Substitutions in an antibody Fv against a Methanosarcina mazei winged helix-turn-helix transcriptional regulator

Target sequence: MEIIREIINDPQISIVELSQKIGLGTTAIENNITKFKEKGILKRVGPAKGGHWEIIDESKNENIDEASEL

Starting Fv, numbered sequentially along each chain: VH: QVQLVQSGAEVKKPGASVKVSCKASGYISTYSFIHWVRQAPGQGLEWMGEIFLADGKTNYNEKFKSRVTMTRDTSTSTVYMELSSLRSEDTAVYYCARQSVGNRADLWGQGTTVTVSS VL: DIQMTQSPSSLSASVGDRVTITCRASQGISYFLAWYQQKPGKAPKLLIYSASSLHTGVPSRFSGSGSGTDFTFTISSLQPEDIATYYCQQNYNGQWTFGQGTKLEIK

The two are predicted to dock like this:
């Protein structure tokens, strides 16, 4: 959760900056980011350098459609 | 059309505690911060702290840290702010606000008036 | 703590005027700065985030600029409905700090 909290506050944060703020090695940060991407929680928008992170979530649509479909 | 709906106005005596609720009327991402901000009559906005919904982790303004507790109930989509040892200076409107990505406090509750009087 | 100093504390302007409000941070905050509008008896409303990004649904007469310590908020042509108090807010270090507010009135 620490990685997700930092991204919400700074969507342009780098792997190096995440490593420094959280106190994990860059490989550990990259592994956690890969897991979040695989779960569909996180994606990279724009170029590998100079882009930003997005949190992928149903709340972006401001609807309850998924809940009502049950 | 998500709304944050706060509990009603409160009148308290000095030394008491108050617990204000903030309920989402629709879906809010668990990857959201809820902040509490207060405003004394005729004064500016004062940040009290935040809670992250996914894990319940809190970060408080040092001014309030000894007296404030923020909690959430994921089953009811409700966040609570409790302020103890109330003083007359705590008379204010208390707002909850959802922070989305990019430091955007884009959804605010209607405010809860708390009056502390002897 | 990061202190936010807004200027001016109040101002009075005519419809159609260009209005400028400034906000200075006590230390560098990059672009982590938002602007809010608050009308009496109402919650604050987000106008500008990340120093210069216009929030969805906000009229284009509102704009923001700056980075580091010095930030500017502008209304290009003042409208009657813009009577409000305006606040800057930083979120650089995981803490929020608001400026003291600028009360805007129509002459």
């Amino acid at each position: 959760m620490e990685i997700i909290r930092e991204i919400i506050n700074d969507p342009q944060i780098s792997i190096v900056e995440l490593s420094q703020k959280i106190g994990l090695g860059t490989t550990a940060i990259e592994n956690n980011i890969t897991k979040f991407k695989e779960k569909g929680i996180l994606k990279r928008v724009g170029p590998a350098k100079g882009g930003h992170w997005e949190i992928i979530d149903e709340s972006k649509n401001e609807n309850i459609d998924e809940a009502s479909e049950l | 059309q998500v709304q944050l709906v706060q509990s009603g106005a409160e009148v308290k005596k000095p030394g008491a505690s108050v617990k204000v609720s903030c309920k989402a009327s629709g879906y809010i991402s668990t990857y959201s911060f809820i902040h509490w901000v207060r405003q004394a009559p005729g004064q500016g906005l004062e940040w009290m702290g935040e809670i992250f919904l996914a894990d319940g982790k809190t970060n408080y303004n040092e001014k309030f840290k000894s007296r404030v507790t923020m909690t959430r109930d994921t089953s009811t989509s409700t966040v609570y702010m409790e302020l103890s040892s109330l003083r007359s200076e705590d008379t204010a409107v208390y707002y909850c606000a959802r922070q989305s990505v990019g430091n955007r406090a884009d959804l605010w509750g209607q405010g809860t008036t708390v009056t502390v009087s002897s | 703590d990061i202190q936010m100093t807004q200027s001016p504390s109040s101002l009075s302007a005519s419809v159609g005027d260009r209005v400028t409000i400034t906000c200075r941070a006590s230390q560098g905050i990059s672009y982590f700065l938002a602007w809010y509008q608050q009308k009496p008896g109402k919650a604050p409303k987000l106008l500008i985030y990340s120093a210069s990004s216009l929030h969805t649904g906000v009229p284009s007469r509102f704009s923001g600029s700056g980075s580091g310590t010095d930030f500017t908020f502008t209304i290009s042509s003042l409208q009657p409905e813009d009577i409000a108090t305006y606040y800057c807010q930083q979120n650089y270090n995981g803490q929020w700090t608001f400026g003291q507010g600028t009360k805007l009135e129509i002459k």

Every structure described here, and every gain, loss or tie, was computed rather than measured.

The first mutant was VH Y31→L/F33→S, in CDR-H1. VH Y31 had rested against target M1, I4, I41 and I55, and VH F33 against target R5 and I8. It scored below the starting design, which remained the incumbent. The complex could not be modelled with confidence, perhaps because removing both rings left too little to cover this largely hydrophobic surface.

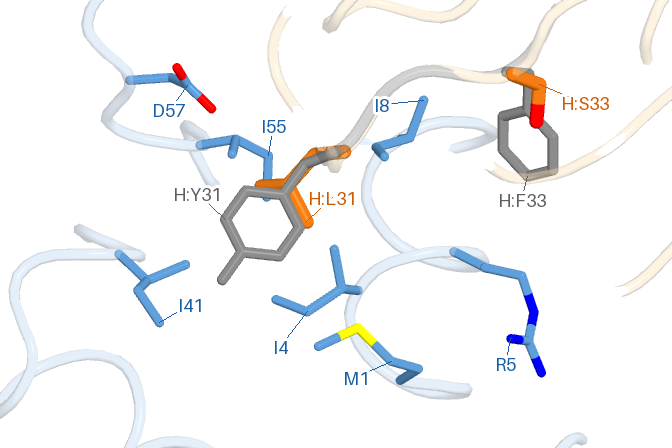
VH Y31→L/F33→S laid onto the starting pose near target M1, I4, R5, I8, I41 and I55, with old side chains gray, new ones orange and target residues blue. Only one of the repeated predictions is pictured each time, with dashes for its possible hydrogen bonds; only those that persist from model to model count as bonds in the text.

VH F52→R/Q99→Y replaced a CDR-H2 ring lying on target R5 and I8 and a CDR-H3 amide hydrogen-bonded to target N9. Predicted binding was weaker, and the pair was dropped. No reliable pose emerged. An arginine beside target R5 could be repelled, although the bulky tyrosine may also have contributed.

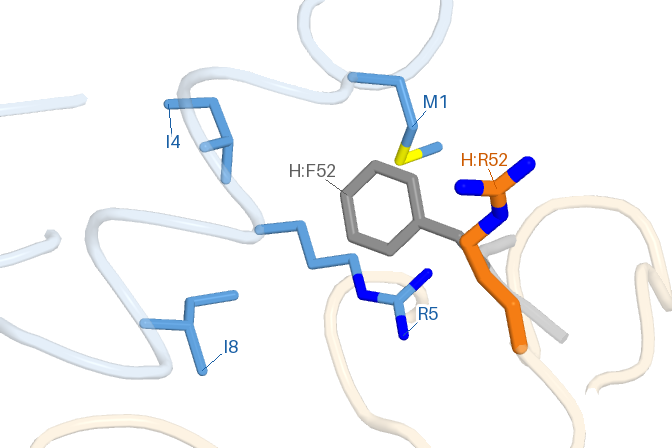
VH F52→R with target M1, I4, R5 and I8.

Next came VH A54→F/D55→V. Both CDR-H2 residues had touched target M1, and VH D55 also formed a salt bridge with target R5. The pair was expected to hurt and was not kept. Placement on the target became uncertain, possibly through crowding near M1, loss of the charge pair, or both.

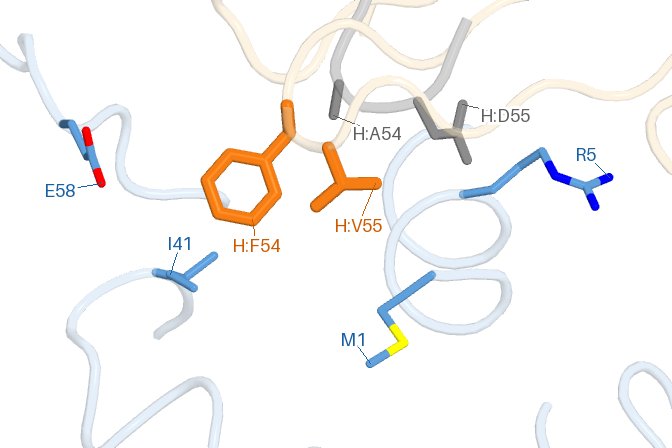
VH A54→F/D55→V with target M1, R5, I41 and E58.

VH F33→L/VL F32→L exchanged two phenylalanines, the first against target R5 and I8, the second, in CDR-L1, against target D10. This mutant scored above the starting design and became the incumbent. Both leucines kept those contacts. VH E50 gained a salt bridge to target R5, VH F52 reached target I4, and VH K57 traded a like-charge encounter with R5 for a hydrogen bond through its backbone. Smaller hydrophobes may have let the arginine settle more favorably, though neither substitution was tested alone.

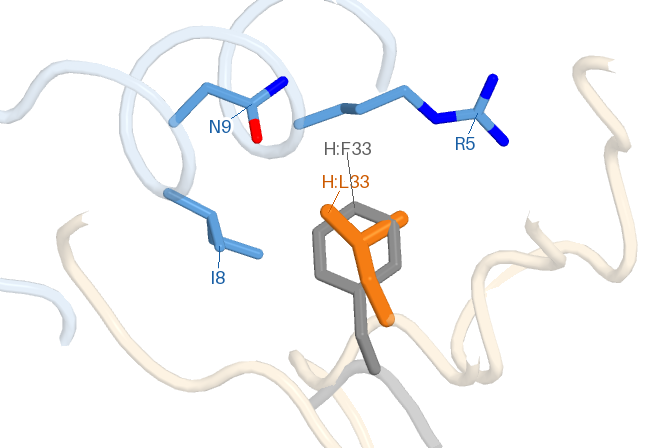
VH F33→L with target R5, I8 and N9.

In VH L33→G/F52→L, the outgoing leucine had contacted target R5 and I8, and the phenylalanine had spanned target M1, I4, R5 and I8. Predicted binding was much weaker, so the incumbent stood. The model gave no trustworthy arrangement. Shrinking both residues probably stripped away too much of the packing around the target's first helix.

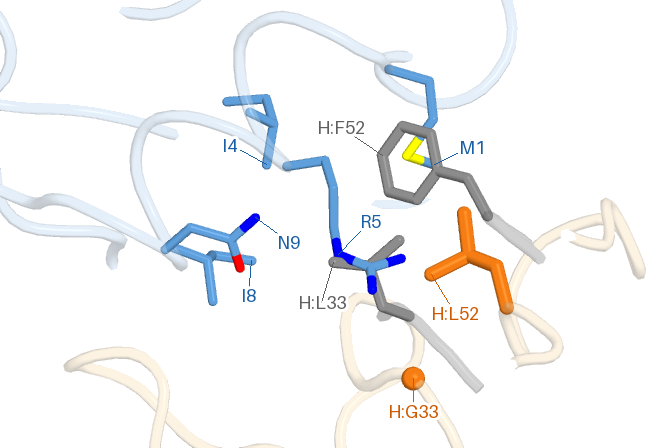
VH L33→G/F52→L with target M1, I4, R5, I8 and N9.

VH Y27→A/V101→T altered a CDR-H1 tyrosine that touched and hydrogen-bonded to target D57, and a CDR-H3 valine against target P11 and I55. The mutant scored level with the incumbent and was not adopted. The alanine had no lasting contact, and the threonine only grazed target I8. The lost interactions apparently counted for little in this pose.

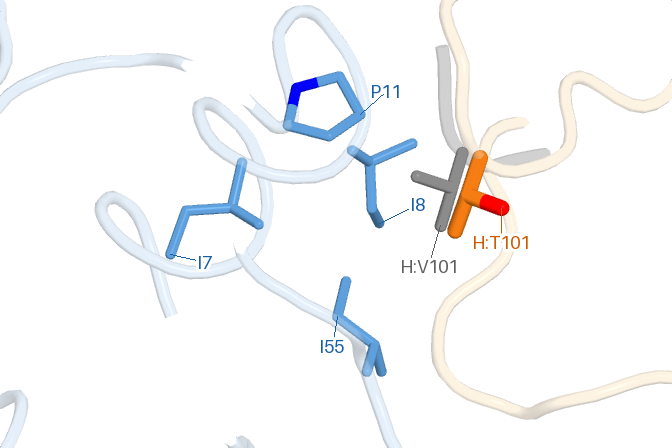
VH V101→T with target I7, I8, P11 and I55.

VH Y31→M/VL Y31→S removed a tyrosine from each chain. The VH ring had covered target M1, I4, I41 and I55, while the VL ring hydrogen-bonded to target D10 and leaned on Q12. The change was expected to hurt and was set aside. The pose was again unresolved. As with the earlier leucine, a flexible aliphatic chain may have been a poor substitute for the broad VH ring, but the VL loss could also account for the result.

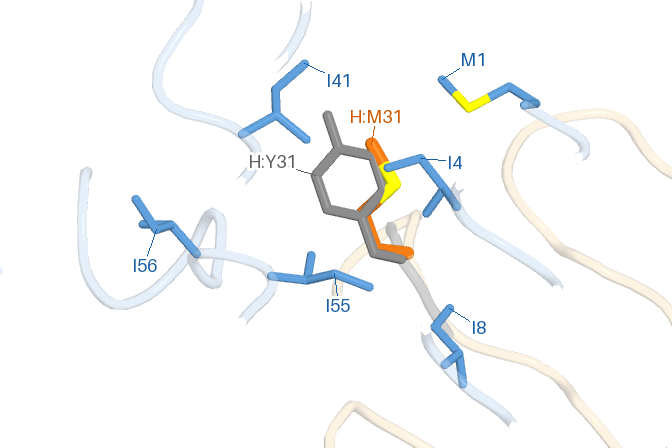
VH Y31→M with target M1, I4, I8, I41, I55 and I56.

VH S100→T/N103→S changed two CDR-H3 residues that only brushed the target, both at I8 and the asparagine also at N9. Predicted binding was essentially unchanged, and the incumbent stayed. The replacements made the same faint contacts, as might be expected of conservative exchanges at loosely engaged positions.

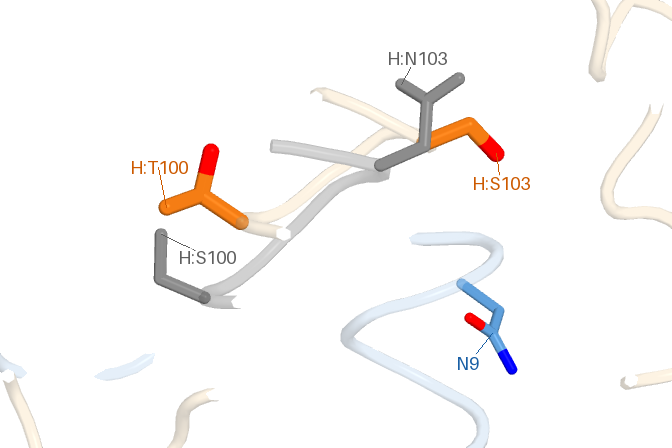
VH S100→T/N103→S with target N9.

VH Q99→L/G102→K also lay in CDR-H3. The glutamine had touched target I8 and hydrogen-bonded to N9, and the glycine had shared a backbone-to-backbone hydrogen bond with target I8. Predicted binding was stronger, making this the incumbent. VH L99 kept the I8 contact, VH K102 reached target N63, and VH N103 now touched target P11 and bonded to the N9 backbone. Both original hydrogen bonds disappeared, as did one from VL N91 to target N9 and the contacts of VH F52 with target I4 and VH V101 with target P11. A nonpolar partner for I8 and a positive charge near the target's acidic tail may have outweighed these losses.

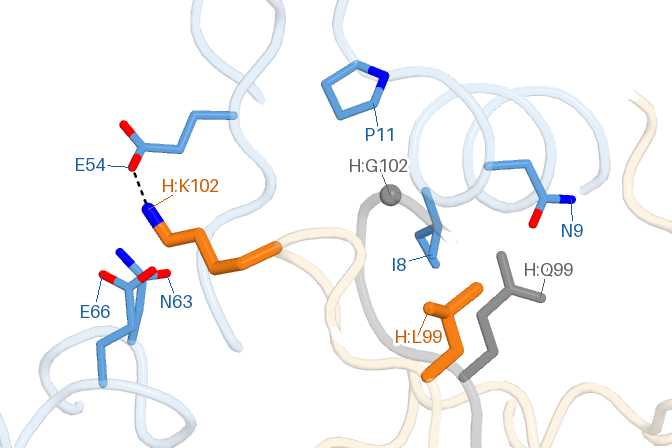
VH Q99→L/G102→K with target I8, N9, P11, E54, N63 and E66.

VH K57→E/K102→Y replaced two lysines, the first bonded through its backbone to target R5 and the second lying against target N63. It scored below the incumbent and was discarded. The glutamate made only glancing contact with R5, forming no salt bridge, and the tyrosine skimmed target E54 and D65. VH Y27 also lost touch with target S59. Making the Fv more negative may have been unfavorable against such an acidic target.

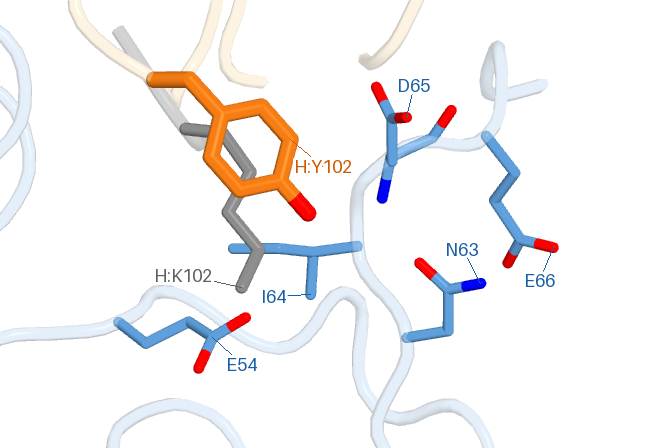
VH K102→Y with target E54, N63, I64, D65 and E66.

VH S29→R/VL L32→F enlarged a CDR-H1 serine at the fringe of target D57 and restored the phenylalanine where leucine met target D10. The pair was expected to hurt badly and was not retained. No dependable pose was found. The phenylalanine had been compatible with the starting pose, which casts some suspicion on the arginine's bulk, but the surroundings had since changed.

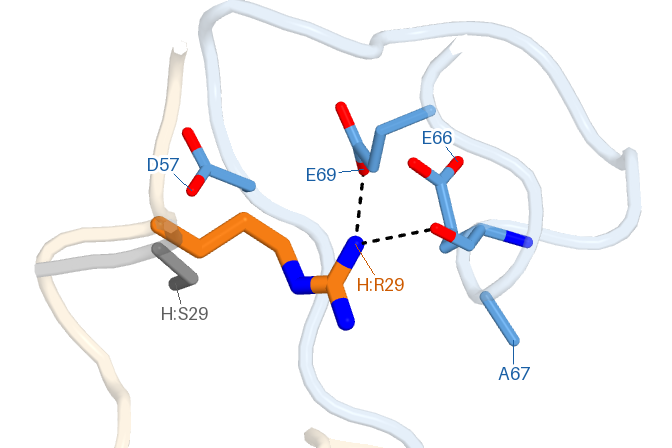
VH S29→R with target D57, E66, A67 and E69.

VH S29→A/L99→I made smaller changes, to the same serine near target D57 and to the leucine on target I8. Predicted binding fell, leaving the incumbent in place. The alanine stayed at the edge of D57, but the isoleucine made no steady contact and the Fv shifted. Hydrogen bonds from VH Y27 to target D57 and from VH N103 to the target N9 backbone were lost, along with VH L33's contact with target R5. Branching closer to the backbone may have kept isoleucine from reaching I8.

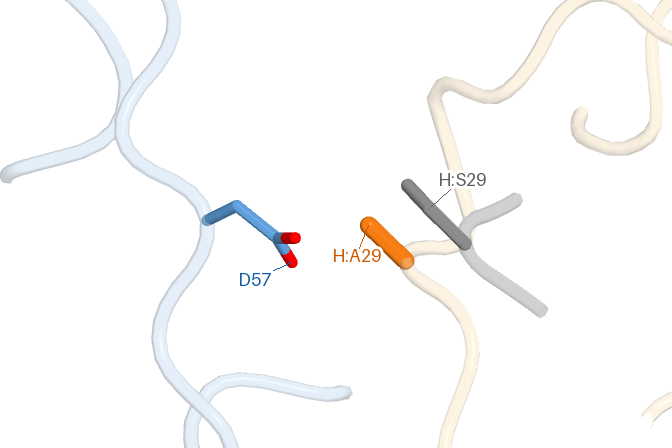
VH S29→A with target D57.

In VH N59→R/VL L32→V, the CDR-H2 asparagine had only skirted target R5, while the leucine rested on target D10. The mutant scored below the incumbent and went no further. The arginine formed a salt bridge with target E6 but sat close to the like charge of R5, and the valine fell away from the target. Hydrogen bonds from the VH K57 backbone to target R5 and from VL Y31 to target D10 vanished. Repulsion and shorter reach plausibly outweighed the new bridge.

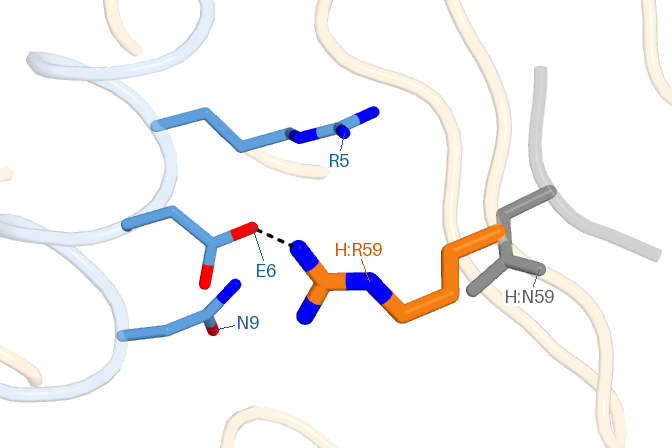
VH N59→R with target R5, E6 and N9.

VH S100→F/N103→S revisited two CDR-H3 positions. The serine still only grazed target I8, but the asparagine now bonded to the backbone of target I8 and N9 and touched P11. This combination was expected to hurt, and the incumbent was kept. Its binding mode could not be established. The ring may have been too large, or the serine at VH 103, tolerated earlier, may have become costly once the asparagine was engaged.

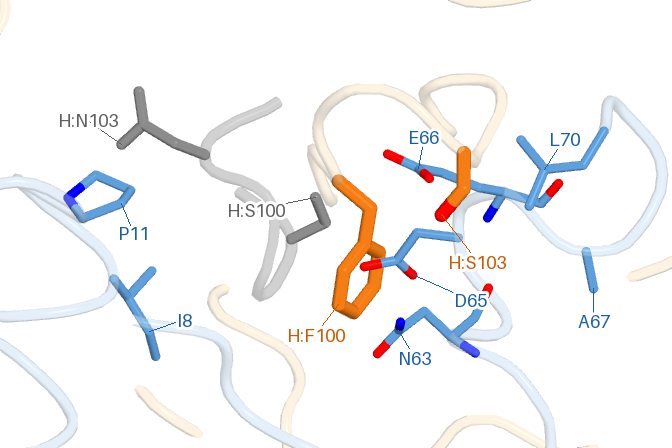
VH S100→F/N103→S laid onto the incumbent's pose, with target I8, P11, N63, D65, E66, A67 and L70.

VH D106→G/VL Q95→R removed a CDR-H3 aspartate near the like-charged target D65 and replaced a CDR-L3 glutamine with no stable target contact. Predicted binding was much stronger, and the mutant became the incumbent. Neither new residue held a contact, but the pose moved. VH R98 gained a salt bridge with target E62, VH S29 met target E58, and VH F52 regained target I4. VH N103 gave up its bond to the target N9 backbone and its P11 contact, and VH Y27 left target S59. Relieved repulsion and a more positive Fv may have let the acidic tail approach, though the two substitutions were not separated.

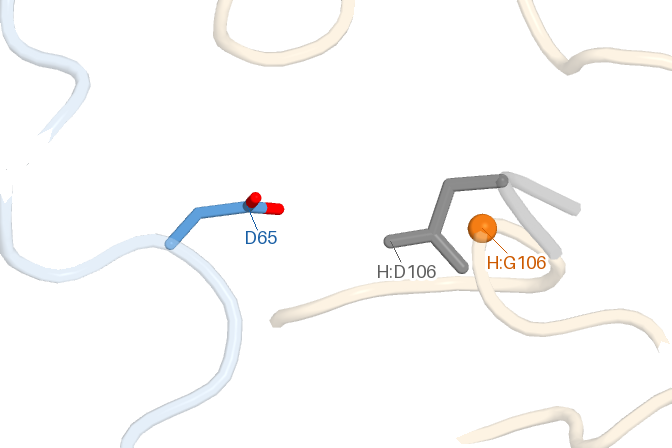
VH D106→G with target D65.

VH A54→I/S100→H enlarged the alanine against target M1 and a serine now hydrogen-bonded to target E58. It scored below the incumbent and was not carried forward. The isoleucine still touched M1, but the histidine lost the E58 bond and only brushed target I8. Contacts of VH Y27, S29 and V101 with target N61, E58 and I7, respectively, also disappeared. Both positions may have had little room to spare.

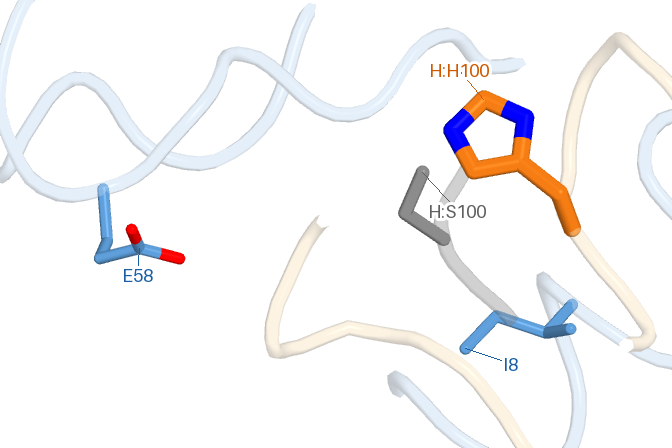
VH S100→H with target I8 and E58.

The best design carried VH F33→L/Q99→L/G102→K/D106→G and VL F32→L/Q95→R. It scored far above the starting Fv, with a confidently modelled interface.

Final sequence: VH: QVQLVQSGAEVKKPGASVKVSCKASGYISTYSLIHWVRQAPGQGLEWMGEIFLADGKTNYNEKFKSRVTMTRDTSTSTVYMELSSLRSEDTAVYYCARLSVKNRAGLWGQGTTVTVSS VL: DIQMTQSPSSLSASVGDRVTITCRASQGISYLLAWYQQKPGKAPKLLIYSASSLHTGVPSRFSGSGSGTDFTFTISSLQPEDIATYYCQQNYNGRWTFGQGTKLEIK

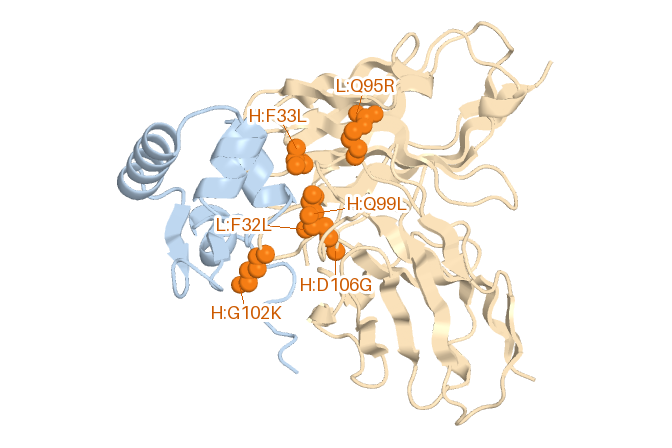
The final complex, with the target pale blue, the Fv pale orange and side chains that differ from the start as orange spheres.

Since substitutions came in pairs, preferences at single positions remain inferences. The predictions favored hydrophobic cover for the target's first helix and its neighbors: aromatic VH Y31 over target M1, I4, I41 and I55, aromatic VH F52 and leucine at VH 33 over target R5 and I8, and leucine at VH 99 against I8. Target R5 paired with acidic VH E50, while target D10 took a hydrogen bond from VL Y31 and packing from VL L32.

Along the target's acidic stretch from D57 to D65, the predictions favored hydrogen-bond donors and positive charge, with VH S29 at D57, VH S100 and the CDR-H3 backbone at E58, and VH R98 at E62. They argued against an acid near target D65, arginine at VH 52 or 59 beside target R5, bulky residues at VH 29, 54 and 100, β-branched replacements for VH L99 and VL L32, and cutting VH 33 down to serine or glycine.